Designing a nanobody against Fe2+ transport system protein A

A binder for Fe2+ transport system protein A from Eubacteriales faces a mixed surface, where greasy side chains lie among acidic and basic ones. It must cover the nonpolar patches without crowding them or stranding a charge away from water. All structures and binding outcomes here are computed, and none has been measured.

Target sequence: MMTLDKVRRGDMIKIVSIGSAGIKENALRMGINEGAVLTCAEVIPAGPVVLGKHRQEIAIGRNLARSINVELLARVGEARSVNSKLSGEPC

Starting nanobody: QVQLQESGGGLVQPGGSLRLSCAASGSISSFLRAGWYRQAPGKQRELVAAILSSGRTNYADSVKGRFTISRDNAKNTVYLQMNSLKPEDTAVYYCTAYYYSTQQFYWGQGTQVTVSS

Here is the predicted structure of the unmutated complex.
Amino acid sequence: MMTLDKVRRGDMIKIVSIGSAGIKENALRMGINEGAVLTCAEVIPAGPVVLGKHRQEIAIGRNLARSINVELLARVGEARSVNSKLSGEPC
Amino acid sequence: QVQLQESGGGLVQPGGSLRLSCAASGSISSFLRAGWYRQAPGKQRELVAAILSSGRTNYADSVKGRFTISRDNAKNTVYLQMNSLKPEDTAVYYCTAYYYSTQQFYWGQGTQVTVSS
Repeated sequence: MMTLDKVRRGDMIKIVSIGSAGIKENALRMGINEGAVLTCAEVIPAGPVVLGKHRQEIAIGRNLARSINVELLARVGEARSVNSKLSGEPC
Repeated sequence: QVQLQESGGGLVQPGGSLRLSCAASGSISSFLRAGWYRQAPGKQRELVAAILSSGRTNYADSVKGRFTISRDNAKNTVYLQMNSLKPEDTAVYYCTAYYYSTQQFYWGQGTQVTVSS
């Protein structure tokens, strides 16, 4: 499990948990909730992590990103292992 | 339900080119992400190219500069243009997409690409 500030451009991720209730409420208003599947559109050096949700892009500051735990579902250039049934991807 | 159909695979000499197509059918909304995996015999699947709903693309280092993923929104089709093909590109190529509306991954049946003299 990793935090959102560690994702790379092109990653597909699932939101696992979000820090305190206040942080969770703020994230929800931006369209980020536990269980959501998102893409990482861009990682700005020393800046925000830009996530894709359907037709929207959402910029998440690094401090907030450190409070969001994610599961990596797919990363370009990496071979997939046994956990593909959680993501629905072929084994 | 979404169905994905790949086409365009085949046998090609080293240095050659192929274009793979992945047409989606059924009732769908726009994908969140589409991509191409490949799997050589005895190896795990590798995600080699991805395109996001925004149009942003990403490539594995092994194919960067040689492969181009693109999309035709009107035809709901994703393409993989493969240039400068090498024997190590030999694999079954699978189209995949994740759709926001169904919150599921979908996969094609695969198309064989063989790069050999």

Numbering is sequential along each chain, not an antibody scheme. Mutations are always in the binder, and target residues are marked as such. The baseline is the best design so far.

Candidate 1. S30 in CDR1 hydrogen-bonds to target R55. How does the S30D variant bind compared with the starting design? Result: It is predicted to bind far more tightly and becomes the baseline. D30 has no steady contact, but framework R45 gains a salt bridge to target E89, and W107 reaches target S87 and G88. Nearby positive charge may suit aspartate, though local contacts do not explain the gain.

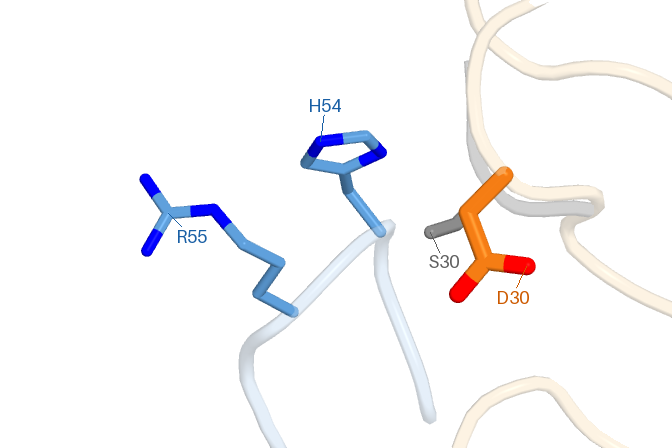
S30D near target H54 and R55, with the old side chain gray, the new one orange and target residues blue. These views use one predicted model apiece and draw its polar contacts as dashes; a bond that most other predictions lack is treated as absent in the text.

Candidate 2. N58 in CDR2 rests against target V76. Is complex formation favored or disfavored by N58Y? Result: Strongly disfavored, by prediction, and the baseline stays. No reliable pose emerges; the ring may be too bulky here.

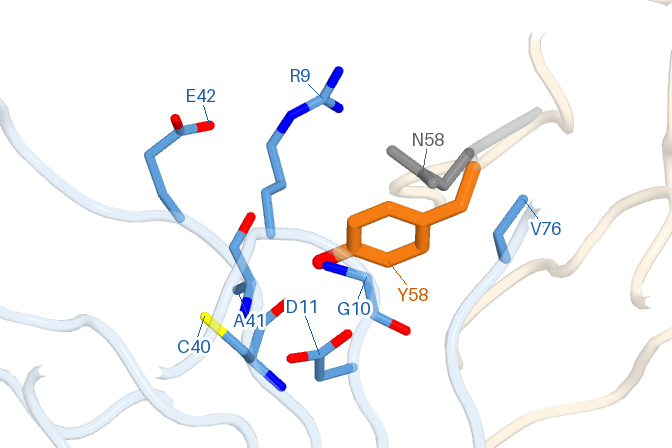
N58Y laid onto the baseline's pose, near target R9, A41, E42 and V76.

Candidate 3. S53 hydrogen-bonds to the backbone of target H54, the backbone of T57 bonds to target R9, and Y98 in CDR3 covers target M12 and V37. Following S53N+T57W+Y98M, how does binding compare? Result: It is computed to be much worse, so all three are dropped. The complex is too uncertain to interpret, and no single mutation can be blamed.

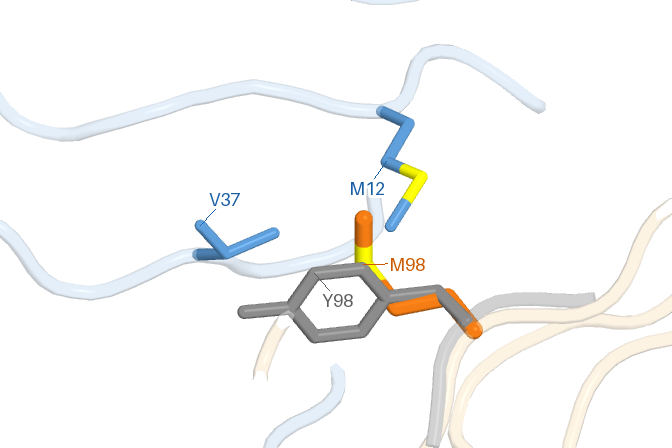
Y98M laid onto the baseline's pose, with target M12 and V37.

Candidate 4. The Y98 ring lies on target M12 and V37. How does the Y98E variant bind? Result: Far more weakly, the model predicts, leaving the baseline unchanged. It finds no dependable pose, plausibly because a carboxylate loses water against these nonpolar residues and gets nothing in return.

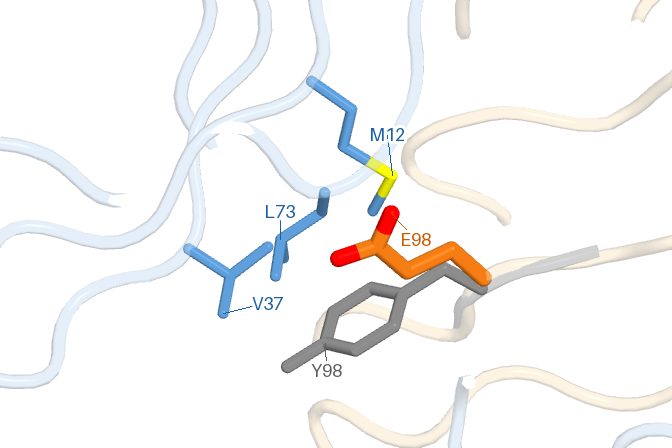
Y98E laid onto the baseline's pose, with target M12, V37 and L73.

Candidate 5. S53 bonds to the backbone of target H54, S54 grazes target E57, and Y98 covers target M12 and V37. Does S53Q+S54D+Y98H favor the complex? Result: The prediction is strongly against it, and the baseline stands. No convincing pose forms. An acid beside target E57 and a smaller, more polar ring at 98 are both suspects, but neither is isolated.

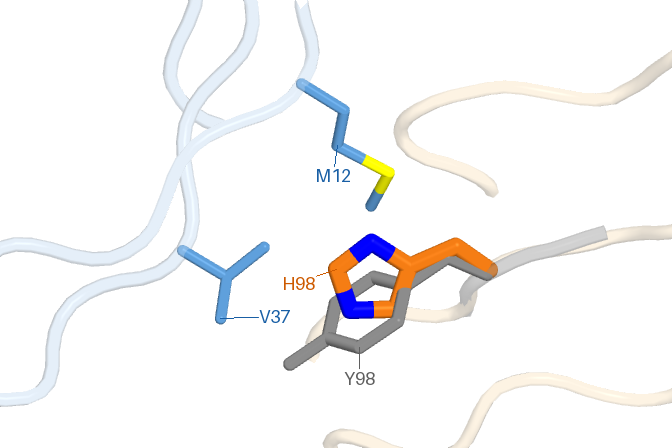
Y98H laid onto the baseline's pose, with target M12 and V37.

Candidate 6. R33 in CDR1 leans on target M12. Following R33W, how does binding compare? Result: Predicted binding is better, and W33 joins the baseline. The indole contacts target M12, T39 and A74, while framework Q44 and L47 pick up target A79 and A74, respectively. A broad ring probably covers this largely nonpolar patch better than a charged chain.

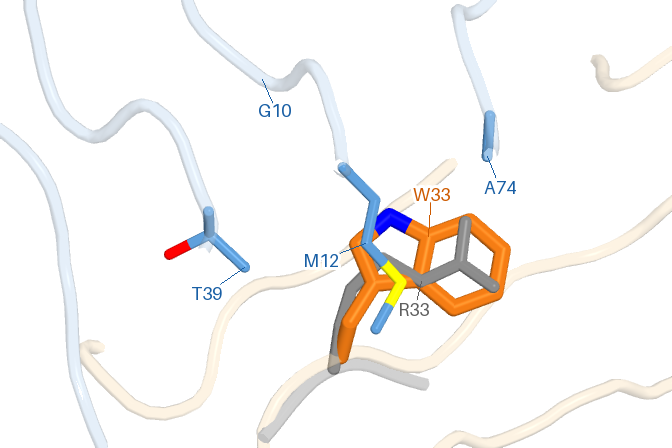
R33W with target G10, M12, T39 and A74.

Candidate 7. L32 touches target V37, L38 and T39; W33 touches target M12, T39 and A74; F105 touches target M12, L73 and L86. How does L32W+W33I+F105S bind? Result: It is expected to bind far more weakly and is discarded. The model cannot place it reliably. Removing two rings from target M12 may be costly, as may the added bulk at 32.

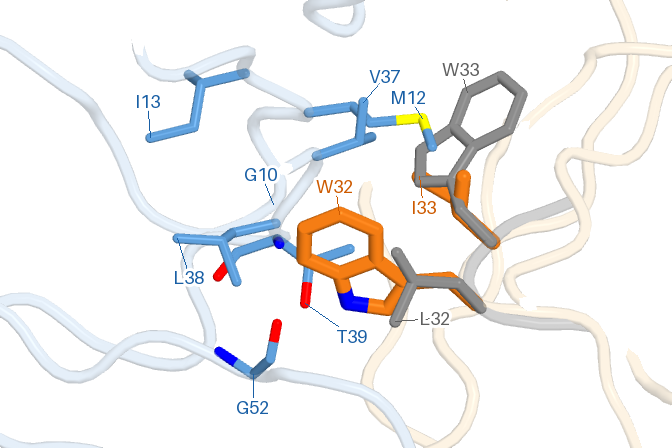
L32W and W33I laid onto the baseline's pose, near target M12, V37, L38 and T39.

Candidate 8. D30 skims target H54, Y59 skims target V76, and Y100 packs against target H54. Is the complex favored by D30S+Y59R+Y100L? Result: It is disfavored in the prediction, so the baseline holds. The new residues keep the same partners, but L32 loses target L38 and N58 loses target R9. Undoing S30D may contribute, although the other mutations could too.

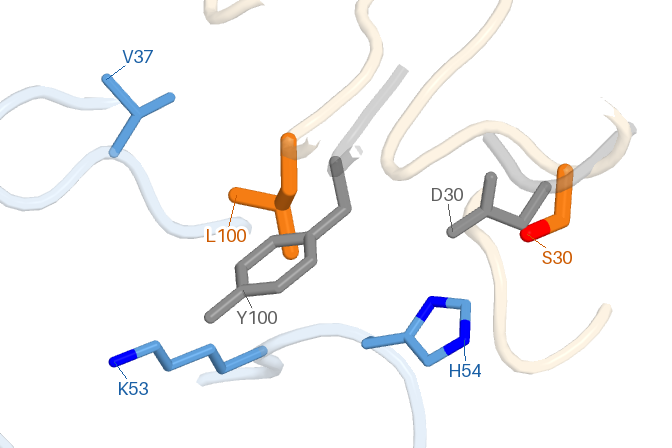
Y100L and D30S with target V37, K53 and H54.

Candidate 9. L32 lies along target V37, L38 and T39, Y59 brushes target V76, and Y98 covers target M12 and V37. Following L32M+Y59T+Y98W, how does binding compare? Result: It is modelled as better, and all three are carried forward. M32 contacts target L38 and H54, T59 still only brushes target V76, and W98 keeps tyrosine's partners. A flexible methionine and a larger ring may fit better, but the credit cannot be divided.

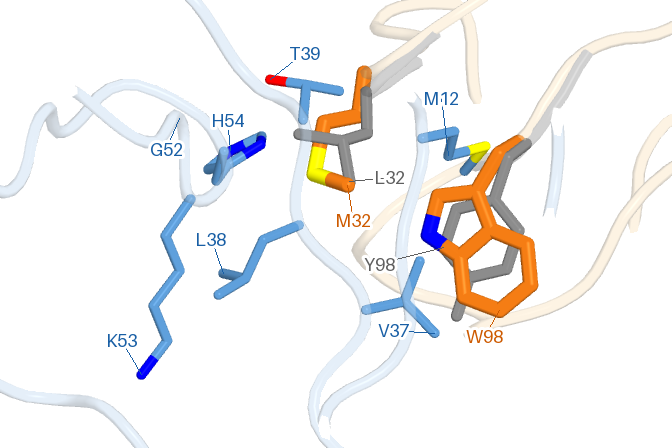
L32M and Y98W with target M12, V37, L38 and H54.

Candidate 10. In the current baseline, D30 forms a salt bridge with target R55. How does the D30F variant bind? Result: About as the baseline does, by prediction, so D30 stays. F30 finds no lasting partner, which suggests that the salt bridge adds little.

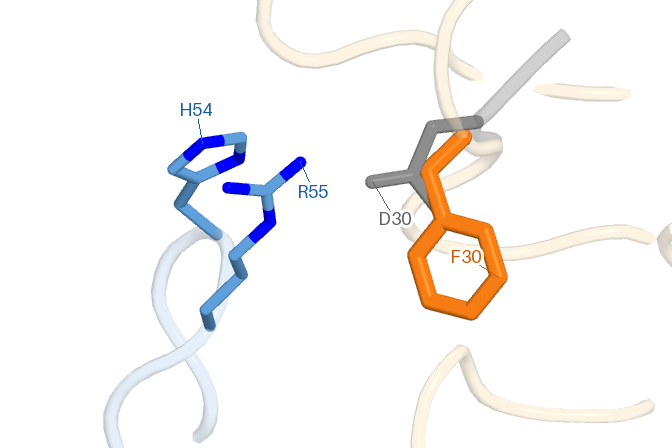
D30F with target H54 and R55.

Candidate 11. F105 in CDR3 spans target M12 and L86. Is complex formation favored or disfavored by F105V? Result: It is predicted to be strongly disfavored, and F105 is kept. Valine retains target L86 but loses target M12. Being nonpolar is apparently not enough without the reach to touch both.

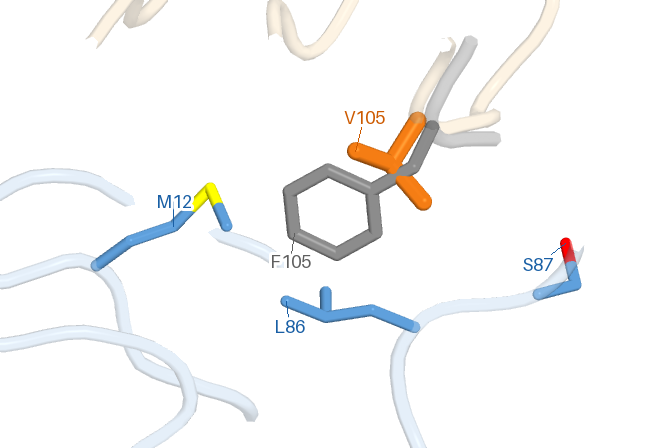
F105V with target M12, L86 and S87.

Candidate 12. M32 contacts target L38 and H54. R56 bonds to the backbone of target A41 and pairs with target E42, though it sits near the like charge of target R9. Following M32W+R56Q, how does binding compare? Result: Computed binding is worse, and neither is kept. W32 adds target V37 and T39, but W33 loses T39, and Q56 makes only glancing contacts. Crowding or the lost salt bridge could be responsible.

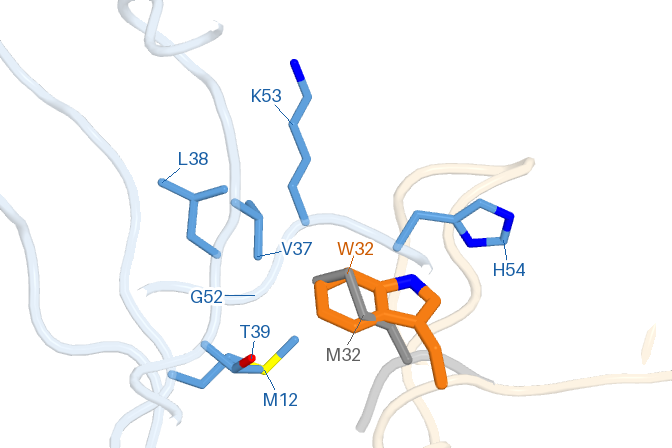
M32W with target V37, L38, T39 and H54.

Candidate 13. D30 pairs with target R55, and N58 rests on target V76. How does D30E+N58S bind? Result: It is predicted to bind more tightly and becomes the baseline. E30 has no steady partner, while S58 keeps target V76 and hydrogen-bonds to the backbone of target R9. A small polar residue may fit well here, though its effect is not isolated.

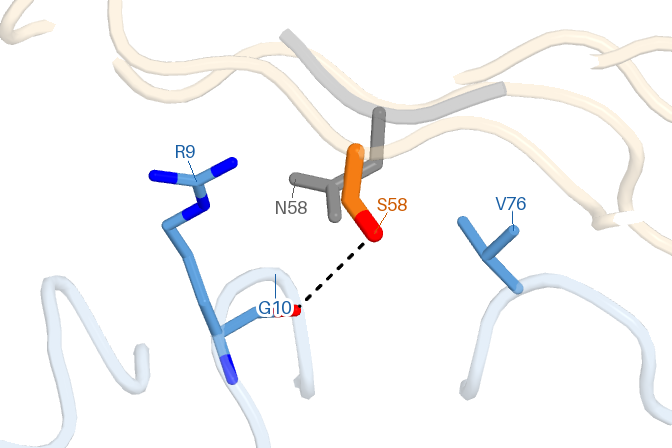
N58S with target R9, G10 and V76.

Candidate 14. M32 now touches target V37, L38, T39, K53 and H54, while S58 meets target R9 and V76. Does M32L+S58N favor the complex? Result: The model disfavors it, so M32 and S58 stay. L32 misses target H54, and W33 loses a hydrogen bond to the backbone of target G10. N58 makes the same contacts as serine, so the bond to target R9 does not explain the difference; methionine's reach might.

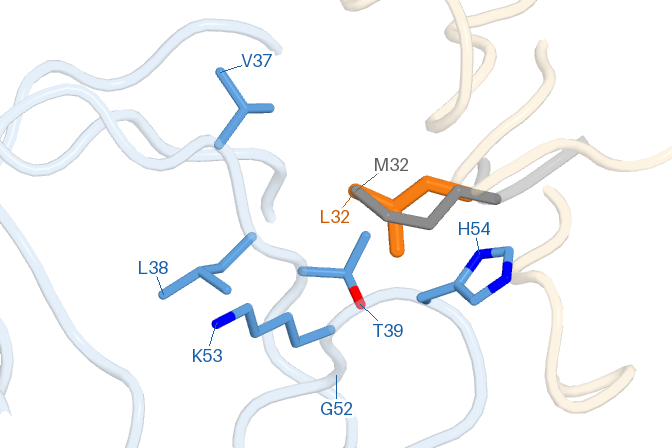
M32L with target V37, L38, T39, K53 and H54.

Candidate 15. L52 in CDR2 sits on target T39 and A41. Following L52K, how does binding compare? Result: Predicted binding is much worse, and L52 remains. Lysine keeps target T39 and bonds to the backbone of target C40, but both it and R56 lose packing on target A41. M32 and W33 also lose contacts. The new bond probably cannot repay partly burying a charge.

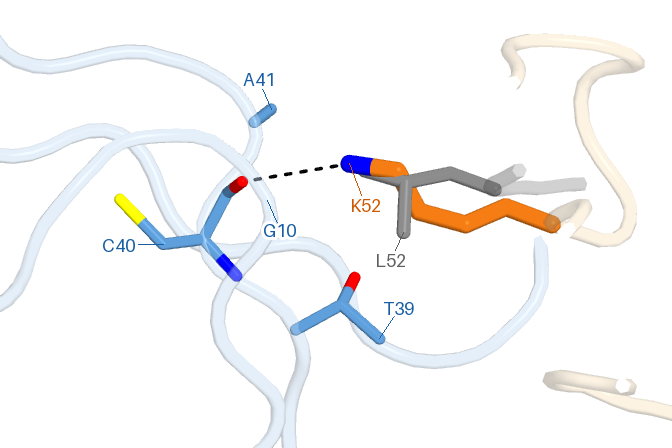
L52K with target G10, T39, C40 and A41.

Candidate 16. S54 lies at the edge of target E57. How does the S54E variant bind? Result: It is expected to bind more weakly, and the baseline is retained. E54 sits close to target E57, and M32 loses target K53 and H54. Repulsion between the acids is the likely cause.

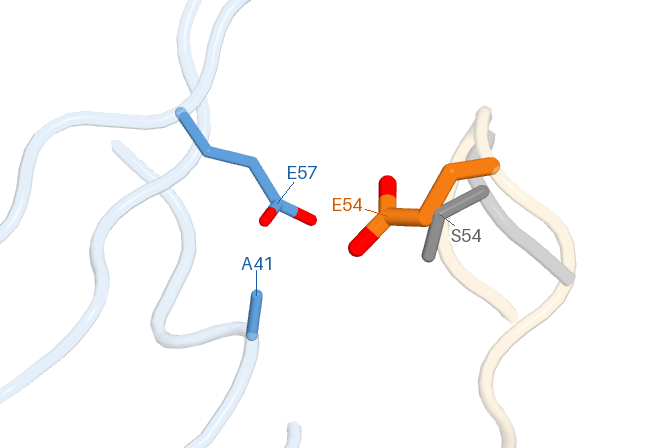
S54E with target A41 and E57.

The best design overall is candidate 13, which differs from the start by S30E+L32M+R33W+N58S+Y59T+Y98W. It has a confidently modelled interface and is predicted to bind far better than the starting nanobody.

Final sequence: QVQLQESGGGLVQPGGSLRLSCAASGSISEFMWAGWYRQAPGKQRELVAAILSSGRTSTADSVKGRFTISRDNAKNTVYLQMNSLKPEDTAVYYCTAWYYSTQQFYWGQGTQVTVSS

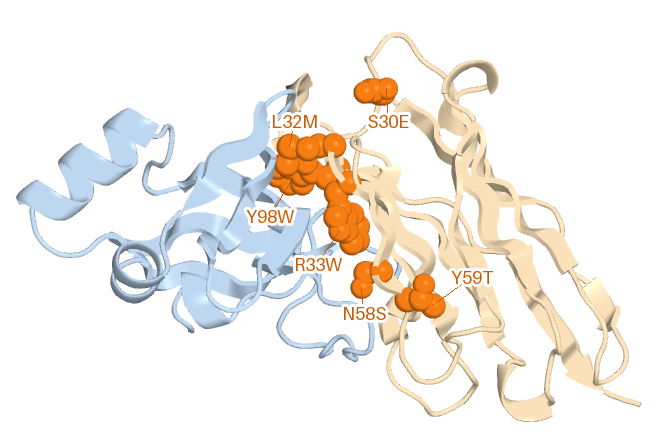
The whole final complex, with the target pale blue, the binder pale orange and side chains that differ from the start as orange spheres.

The predictions favor large aromatic side chains around target M12, supplied by W33, W98 and F105. Beside them, they favor nonpolar L52 on target T39 and A41 and, less certainly, flexible M32 and small, polar S58. At the rim, R56 pairs with target E57 in the final model, and Y100 rests on target H54. Framework R45, L47 and W107 hold the target's C-terminal stretch, although their contribution is untested. Position 30 does better with aspartate than serine, yet seems not to need a salt bridge. The predictions argue against an acid at 54 or 98, lysine at 52, a bulky ring at 58 and a short side chain at 105.